# A nanobody against an actinomycete Suppressor of fused domain protein

The surface this nanobody covers on its target, a Suppressor of fused domain protein from Actinomycetes, has two chemical characters. A largely nonpolar patch of leucine, proline and tyrosine lies beside a helical stretch rich in acidic side chains.

Target sequence: MADFPPCDDVCGALEEHVRRFFGGRELEAFTWSAGPVLDQNPHFRVLRVRPKTRGGVWTYLSIGGWAATEGENHGLEFVLCTESADPRAVELLAMTAHYHRGGKLGLGHTVPIGEPWLPGSACDHLLVSLPYPFGPDLQTCHVGDRHVDFLWLLPITEAERAFKVASGLEALESRFDQVGLRYWQPGRPSAVRSDGRPEARSKDRM

Starting nanobody: DVQLQESGGGLVQAGGSLRLSCAASGSLSSYKRPGWWRQAPGKEREFVARISKDGDITLADSVKGRFTISIDSAENTLALQMNRLKPEDTAVYYCFAASRRVYWGQGTQVTVSS

The predicted pose of the binder on its target:
């Protein structure tokens, strides 16, 4: 059995880790006073980080997703980026933490949202990715014998999800890297060929 | 589990060239597609290049035709040849290697003056 610091100590250490990494930036915590999210982890919360400059990227981080594997020495937290402050990002992190509890997410897994992640977007899934944009100092926090990794939630389209299934995660990552994916933008273009190909024309007449 | 150290950064005039090198403490062939990312002040870290042990190369569109990536298995080093440098290439360049996590070097500054 892994070493178990109390849950509030783990969440406190994770929050301190995030605040240290984003030192000098404005952070806001979103907490719950009641409801089902607390049944899973009574200390669950989301941190929002204001961008360094106007028009920059907002960053949201879960604190409490680690509890999905509480009996193990490894846990996960999630990071999501947006172009503007939006409470939907808080909801998506809570949803992902809940999904992780049921399904035990890992690198390369996808989470269906069932609707666009933000209004006007074609992205309706989240891809669990390595935190390339953030570098090593965010990636892992050690609390006692426990190692908690922050993984990046990347909004993707159904076409991109299907491409990953057909061609593999590395193929999709190569497409993202090549185009310099604007992952924070709801309106970003697809990195795979879905533009200009109406689904009704190709599927509707089979 | 792997230590990475970049070298070769510096100040160069626009149109010039630099060669970056990344020395690794463990075998780079054990990791999926090691490579380079860069970060300019006030900007997000962005992908530059990566290479697989089979020689498959991915380059960011912004550097295609100007940058070349290679790996020397005998010396266990990763190299980035940067030609026709532009002021917008100014950044800290980070070597990386990935498996279940990403391993990064400390970074090397490249400054391209106009």

Numbering is sequential along each chain and follows no antibody scheme. Nothing here is measured: every structure and outcome comes from computational prediction. Each variant is built on the best design so far, called the working design, and compared with it. Swaps are always in the binder.

At the start, binder Trp37, Phe96, Val102 and Trp104 gather around target Tyr132. Binder Arg33 and Arg50 form salt bridges with target Glu170 and Asp177, respectively.

## The polar contacts of CDR2 and CDR3

When p.Thr58Arg/p.Arg101Tyr is introduced, the predicted complex is far weaker. Binder Thr58 in CDR2 originally rests against target Ser174, and Arg101 in CDR3 hydrogen-bonds to target Thr140. The variant has no reliable placement on the target, so its contacts cannot be read, and neither swap can be singled out.

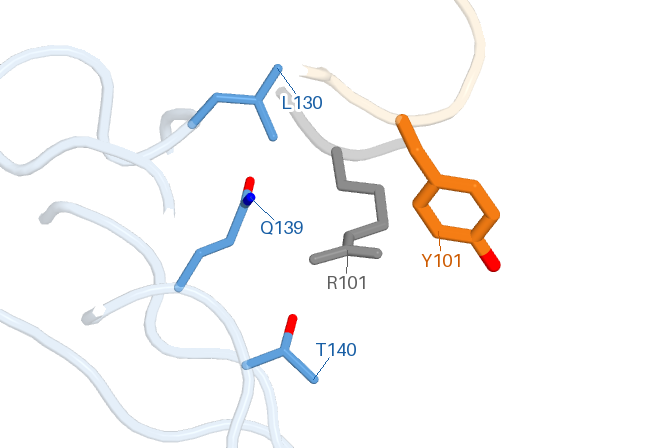
The p.Arg101Tyr swap near target Leu130, Gln139 and Thr140, with the variant overlaid on the earlier pose (old side chain gray, new one orange, target blue). Only one of the repeated predictions is pictured each time, with dashes for its possible hydrogen bonds; some don't hold up in repeat predictions, and the text doesn't count them.

Modelled engagement of the target by the p.Thr58Gln variant wanes sharply. Again the binding position is uncertain. Glutamine is polar like threonine but longer and more flexible, so the spot beside target Ser174 may suit a compact side chain.

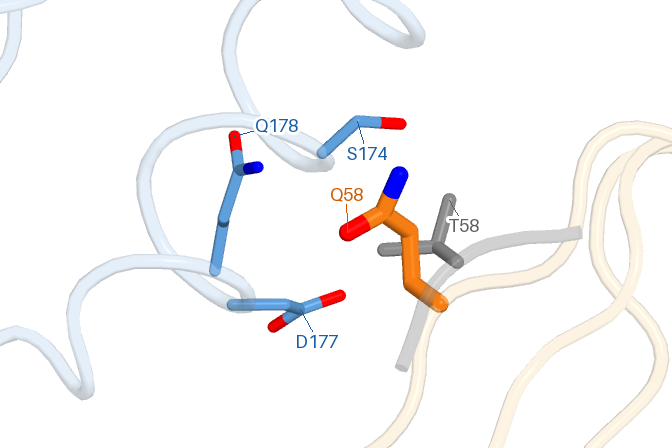
The p.Thr58Gln swap with target Ser174, Asp177 and Gln178.

Under p.Arg101Ser, the interface is expected to become much weaker. This variant also lacks a dependable pose. Serine can hydrogen-bond, but it probably cannot span the distance to target Thr140 as arginine does. The starting nanobody remains the working design.

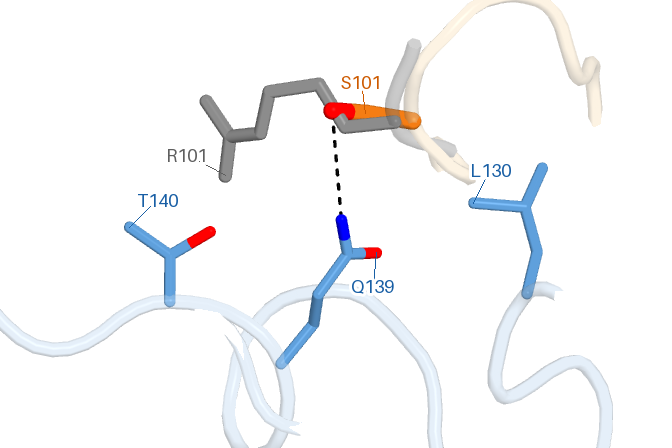
The p.Arg101Ser swap with target Leu130, Gln139 and Thr140.

## Around target Tyr132

Carrying p.Val102Met, the binder forms a predicted interaction stronger than that of the working design. Valine at this CDR3 position touches target Leu130 and Tyr132 and makes a backbone hydrogen bond to Gln139. Methionine keeps all this and also lies against target Pro131 and Gln139, suggesting that a longer, flexible nonpolar chain fills the patch better. Elsewhere, binder Arg33 gains a salt bridge to target Asp177 and Arg45 a backbone hydrogen bond to target Pro133, while Arg101 loses its bond to target Thr140. Met102 is carried forward.

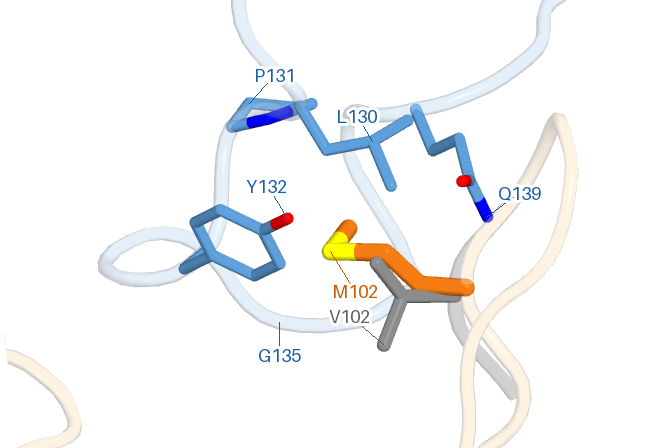
The p.Val102Met swap with target Leu130, Pro131, Tyr132, Gly135 and Gln139.

With p.Pro34Lys/p.Phe96Tyr introduced, the modelled complex is tighter. Position 34 in CDR1 has no persistent target contact as either residue, and position 96 sits against target Tyr132 with either ring, so direct contacts do not explain the gain. Nearby, binder Arg101 recovers its hydrogen bond to target Thr140, Arg50 gains a salt bridge to target Glu173, and Arg33 shifts from target Tyr132 and Asp177 toward Leu130. Both swaps join the working design, with the credit undivided.

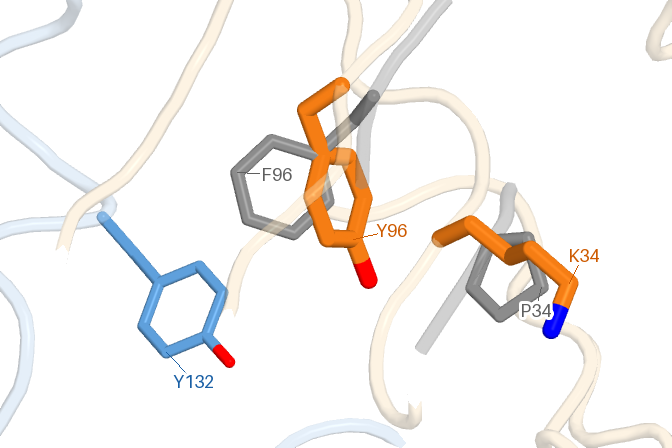
The p.Pro34Lys/p.Phe96Tyr swaps, with target Tyr132 drawn.

Predicted engagement by the p.Thr58Gly/p.Ala98Ser variant falls steeply. Binder Thr58 now leans on target Gln178, and glycine gives up that contact. In CDR3, Ala98 only grazes target Leu130, whereas serine hydrogen-bonds to target Tyr132. The new bond does not rescue the pair. Losing threonine's side chain is a plausible cause, though this variant does not isolate it.

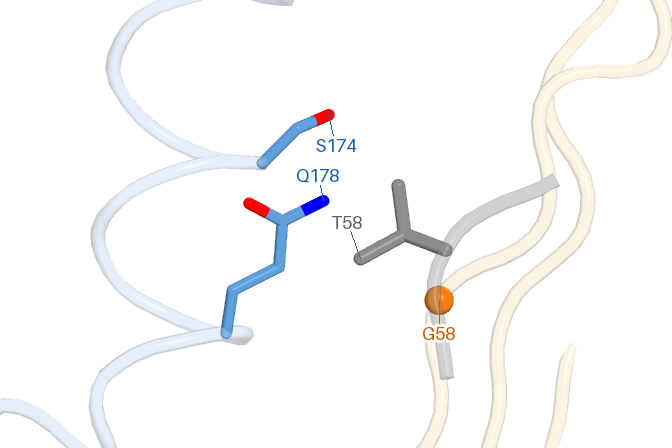
The p.Thr58Gly swap with target Ser174 and Gln178.

## Facing the acidic helix

Under p.Arg33Lys/p.Arg101Ser, the computed interface becomes far weaker. Binder Arg33 in CDR1 touches target Leu130 and forms salt bridges with Glu170 and Glu173. Lysine keeps the Glu173 bridge and adds a hydrogen bond to target Tyr132. In the working design, Arg101 both bonds to target Thr140 and pairs with Asp149, while serine merely brushes Leu130 and Gln139. Since p.Arg101Ser is costly alone in the starting design, it could account for this drop too.

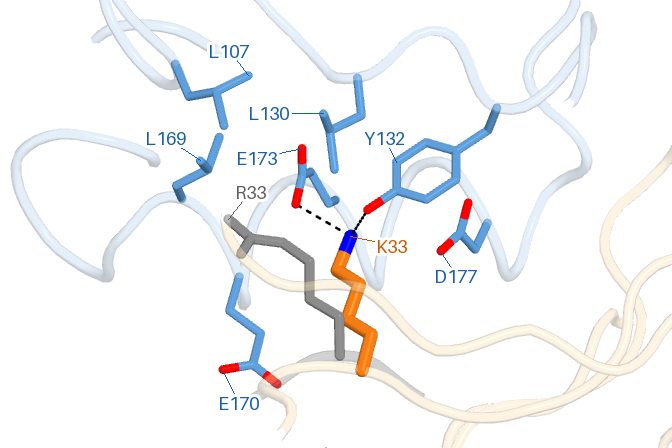
The p.Arg33Lys swap with target Leu130, Tyr132, Glu170, Glu173 and Asp177.

Carrying p.Arg33His/p.Arg100Val, the binder is predicted to hold the target much more weakly than the working design does. Histidine, shorter and mostly uncharged, still touches target Glu170 but makes no salt bridge. Position 100 in CDR3 skims target Leu107 and Leu130 with either side chain. Binder Arg101 also loses its bond to target Thr140. Reduced positive charge may matter, but the swaps cannot be separated.

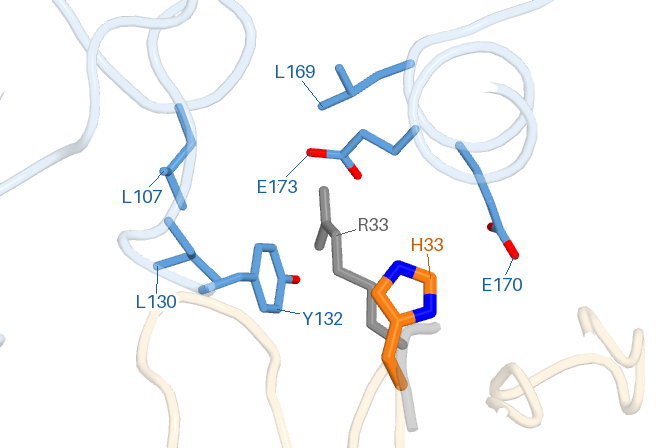
The p.Arg33His swap with target Leu130, Tyr132, Glu170 and Glu173.

When p.Arg50Tyr is introduced, the predicted complex is weaker. Binder Arg50 in CDR2 forms salt bridges with target Glu173 and Asp177. Tyrosine instead hydrogen-bonds to target Glu170, and binder Arg33 picks up Asp177. A neutral ring appears to be an incomplete substitute for a cation among these carboxylates.

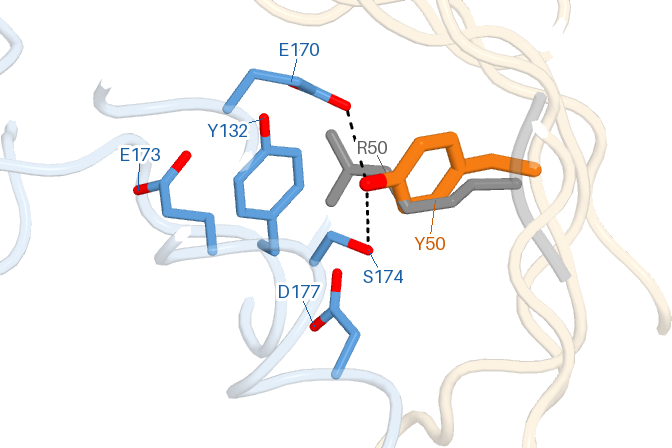
The p.Arg50Tyr swap with target Glu170, Glu173, Ser174 and Asp177.

Engagement by the p.Arg33Gln/p.Arg101Ser variant wanes greatly in the model. Binder Gln33 hydrogen-bonds to target Tyr132 and Glu173 but cannot replace arginine's salt bridges. Ser101 again loses the links to target Thr140 and Asp149, which obscures the effect of glutamine itself. The working design is unchanged.

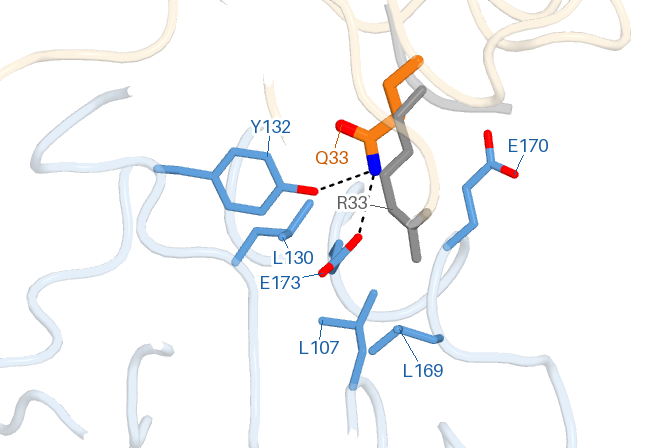
The p.Arg33Gln swap with target Leu130, Tyr132, Glu170 and Glu173.

## The CDR3 loop and the helix-facing loops

Under p.Arg100Tyr, the interface is expected to weaken. Binder Arg100 has only glancing contact with target Leu107 and Leu130, and tyrosine only with Leu130. Binder Arg33 gains a hydrogen bond to target Tyr132, so the contacts offer little explanation. Arginine may help through long-range attraction or loop shape.

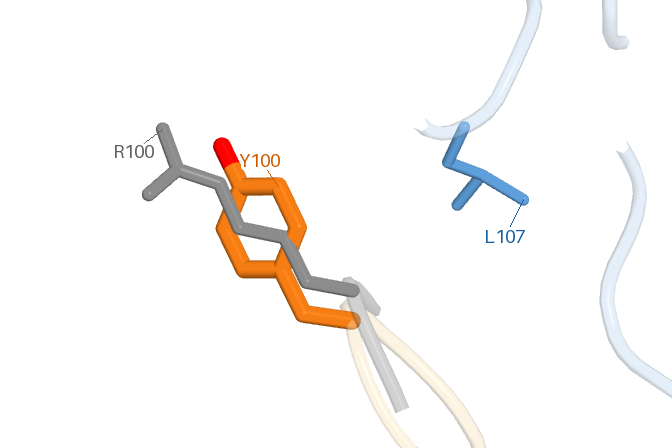
The p.Arg100Tyr swap with target Leu107.

Carrying p.Arg101Ser alone, the binder forms a modelled interaction far weaker than that of the working design. Arginine's links to target Thr140 and Asp149 go, and no trustworthy pose remains. The swaps adopted so far evidently do not make this arginine dispensable.

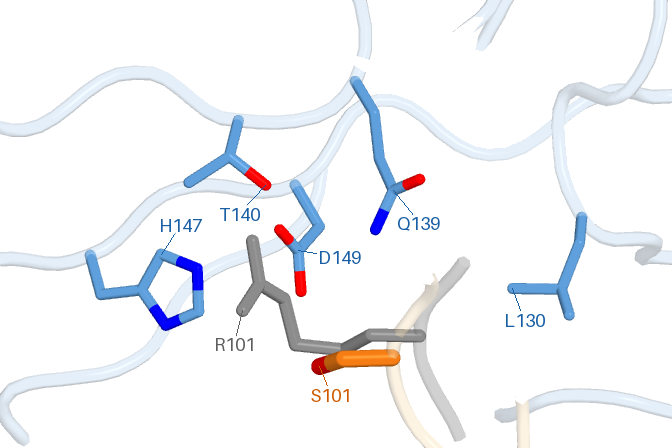
The p.Arg101Ser swap with target Gln139, Thr140, His147 and Asp149.

When p.Arg33Lys/p.Leu59Val is introduced, the predicted complex is tighter. Binder Lys33 again gives up target Leu130 and Glu170, keeps the Glu173 salt bridge and hydrogen-bonds to Tyr132. In CDR2, Leu59 has no lasting contact, while valine lightly touches target Gln178. Binder Arg50 trades target Glu173 for a hydrogen bond to Ser174, Asp61 gains a backbone bond to target Gln178, and Glu44 meets target Val57. Neither swap is isolated, but the result suggests that Ser101 was the liability in the earlier lysine variant. Both swaps enter the working design.

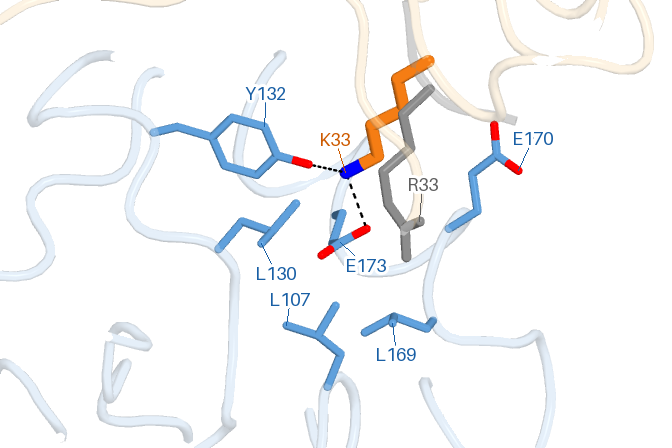
The p.Arg33Lys swap with target Leu130, Tyr132, Glu170 and Glu173.

Computed engagement by the p.Arg50Tyr/p.Arg100Ser variant declines. Binder Arg50 bonds to target Ser174 and pairs with Asp177, whereas tyrosine only skirts the helix. Binder Lys33 takes up target Asp177 and loses its bond to Tyr132. Position 100 stays peripheral. The result agrees with p.Arg50Tyr alone, although serine may contribute.

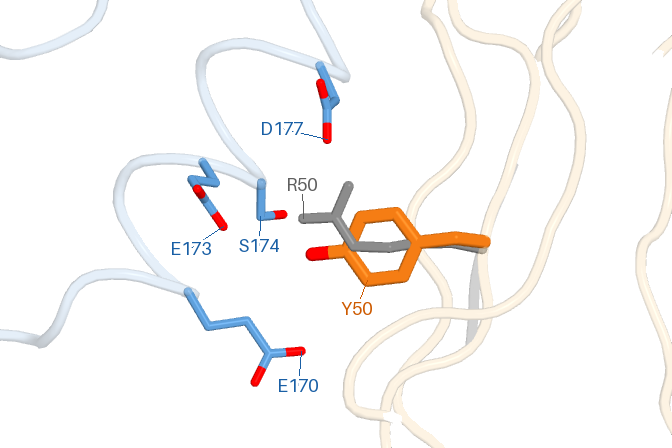
The p.Arg50Tyr swap with target Glu170, Glu173, Ser174 and Asp177.

Under p.Arg100Ser/p.Met102Leu, the predicted interface becomes weaker. Binder Leu102 retains target Leu130, Pro131, Tyr132 and the backbone bond to Gln139, but no longer nestles against Gln139. Ser100 just brushes target Leu130, and binder Ala98 loses contact with target Tyr132. Leucine's shorter, branched chain, the missing charge at position 100, or both could be responsible.

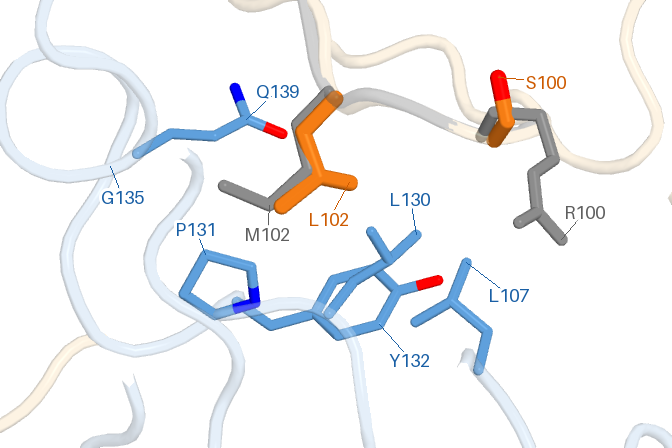
The p.Arg100Ser/p.Met102Leu swaps with target Leu107, Leu130, Pro131, Tyr132 and Gln139.

## What the target wants from a binder

The best design overall carries p.Arg33Lys/p.Pro34Lys/p.Leu59Val/p.Phe96Tyr/p.Val102Met. It is predicted to bind far better than the starting nanobody, with a confidently modelled interface.

Final nanobody: DVQLQESGGGLVQAGGSLRLSCAASGSLSSYKKKGWWRQAPGKEREFVARISKDGDITVADSVKGRFTISIDSAENTLALQMNRLKPEDTAVYYCYAASRRMYWGQGTQVTVSS

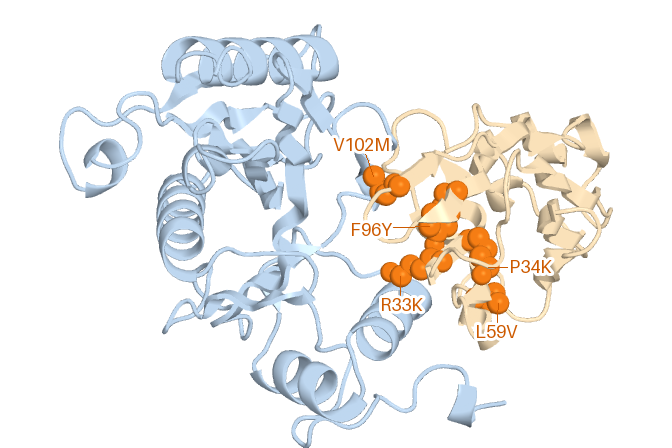
The whole final complex, with the target pale blue, the binder pale orange and side chains that differ from the start as orange spheres.

The predictions favor aromatic and nonpolar cover around target Tyr132, supplied by binder Trp37, Tyr96, Ala98, Met102 and Trp104, though the tryptophans are never varied. At position 102, methionine's length and flexibility appear to suit the patch better than valine.

They also favor long, positively charged side chains opposite the target's acids: binder Lys33 at Glu173, Arg50 at Ser174 and Asp177, and Arg101 at Thr140 and Asp149. Compact Thr58 suits the spot by target Ser174 and Gln178. Lys33, Lys34, Val59 and Tyr96 are supported only in the pairs in which they arrive.

The swaps to avoid, on these predictions, are serine at 101 and glutamine at 58 above all, followed by tyrosine at 50 or 100. Every variant that puts a neutral residue in place of an arginine fares worse, even where, as at position 100, that arginine scarcely reaches the target.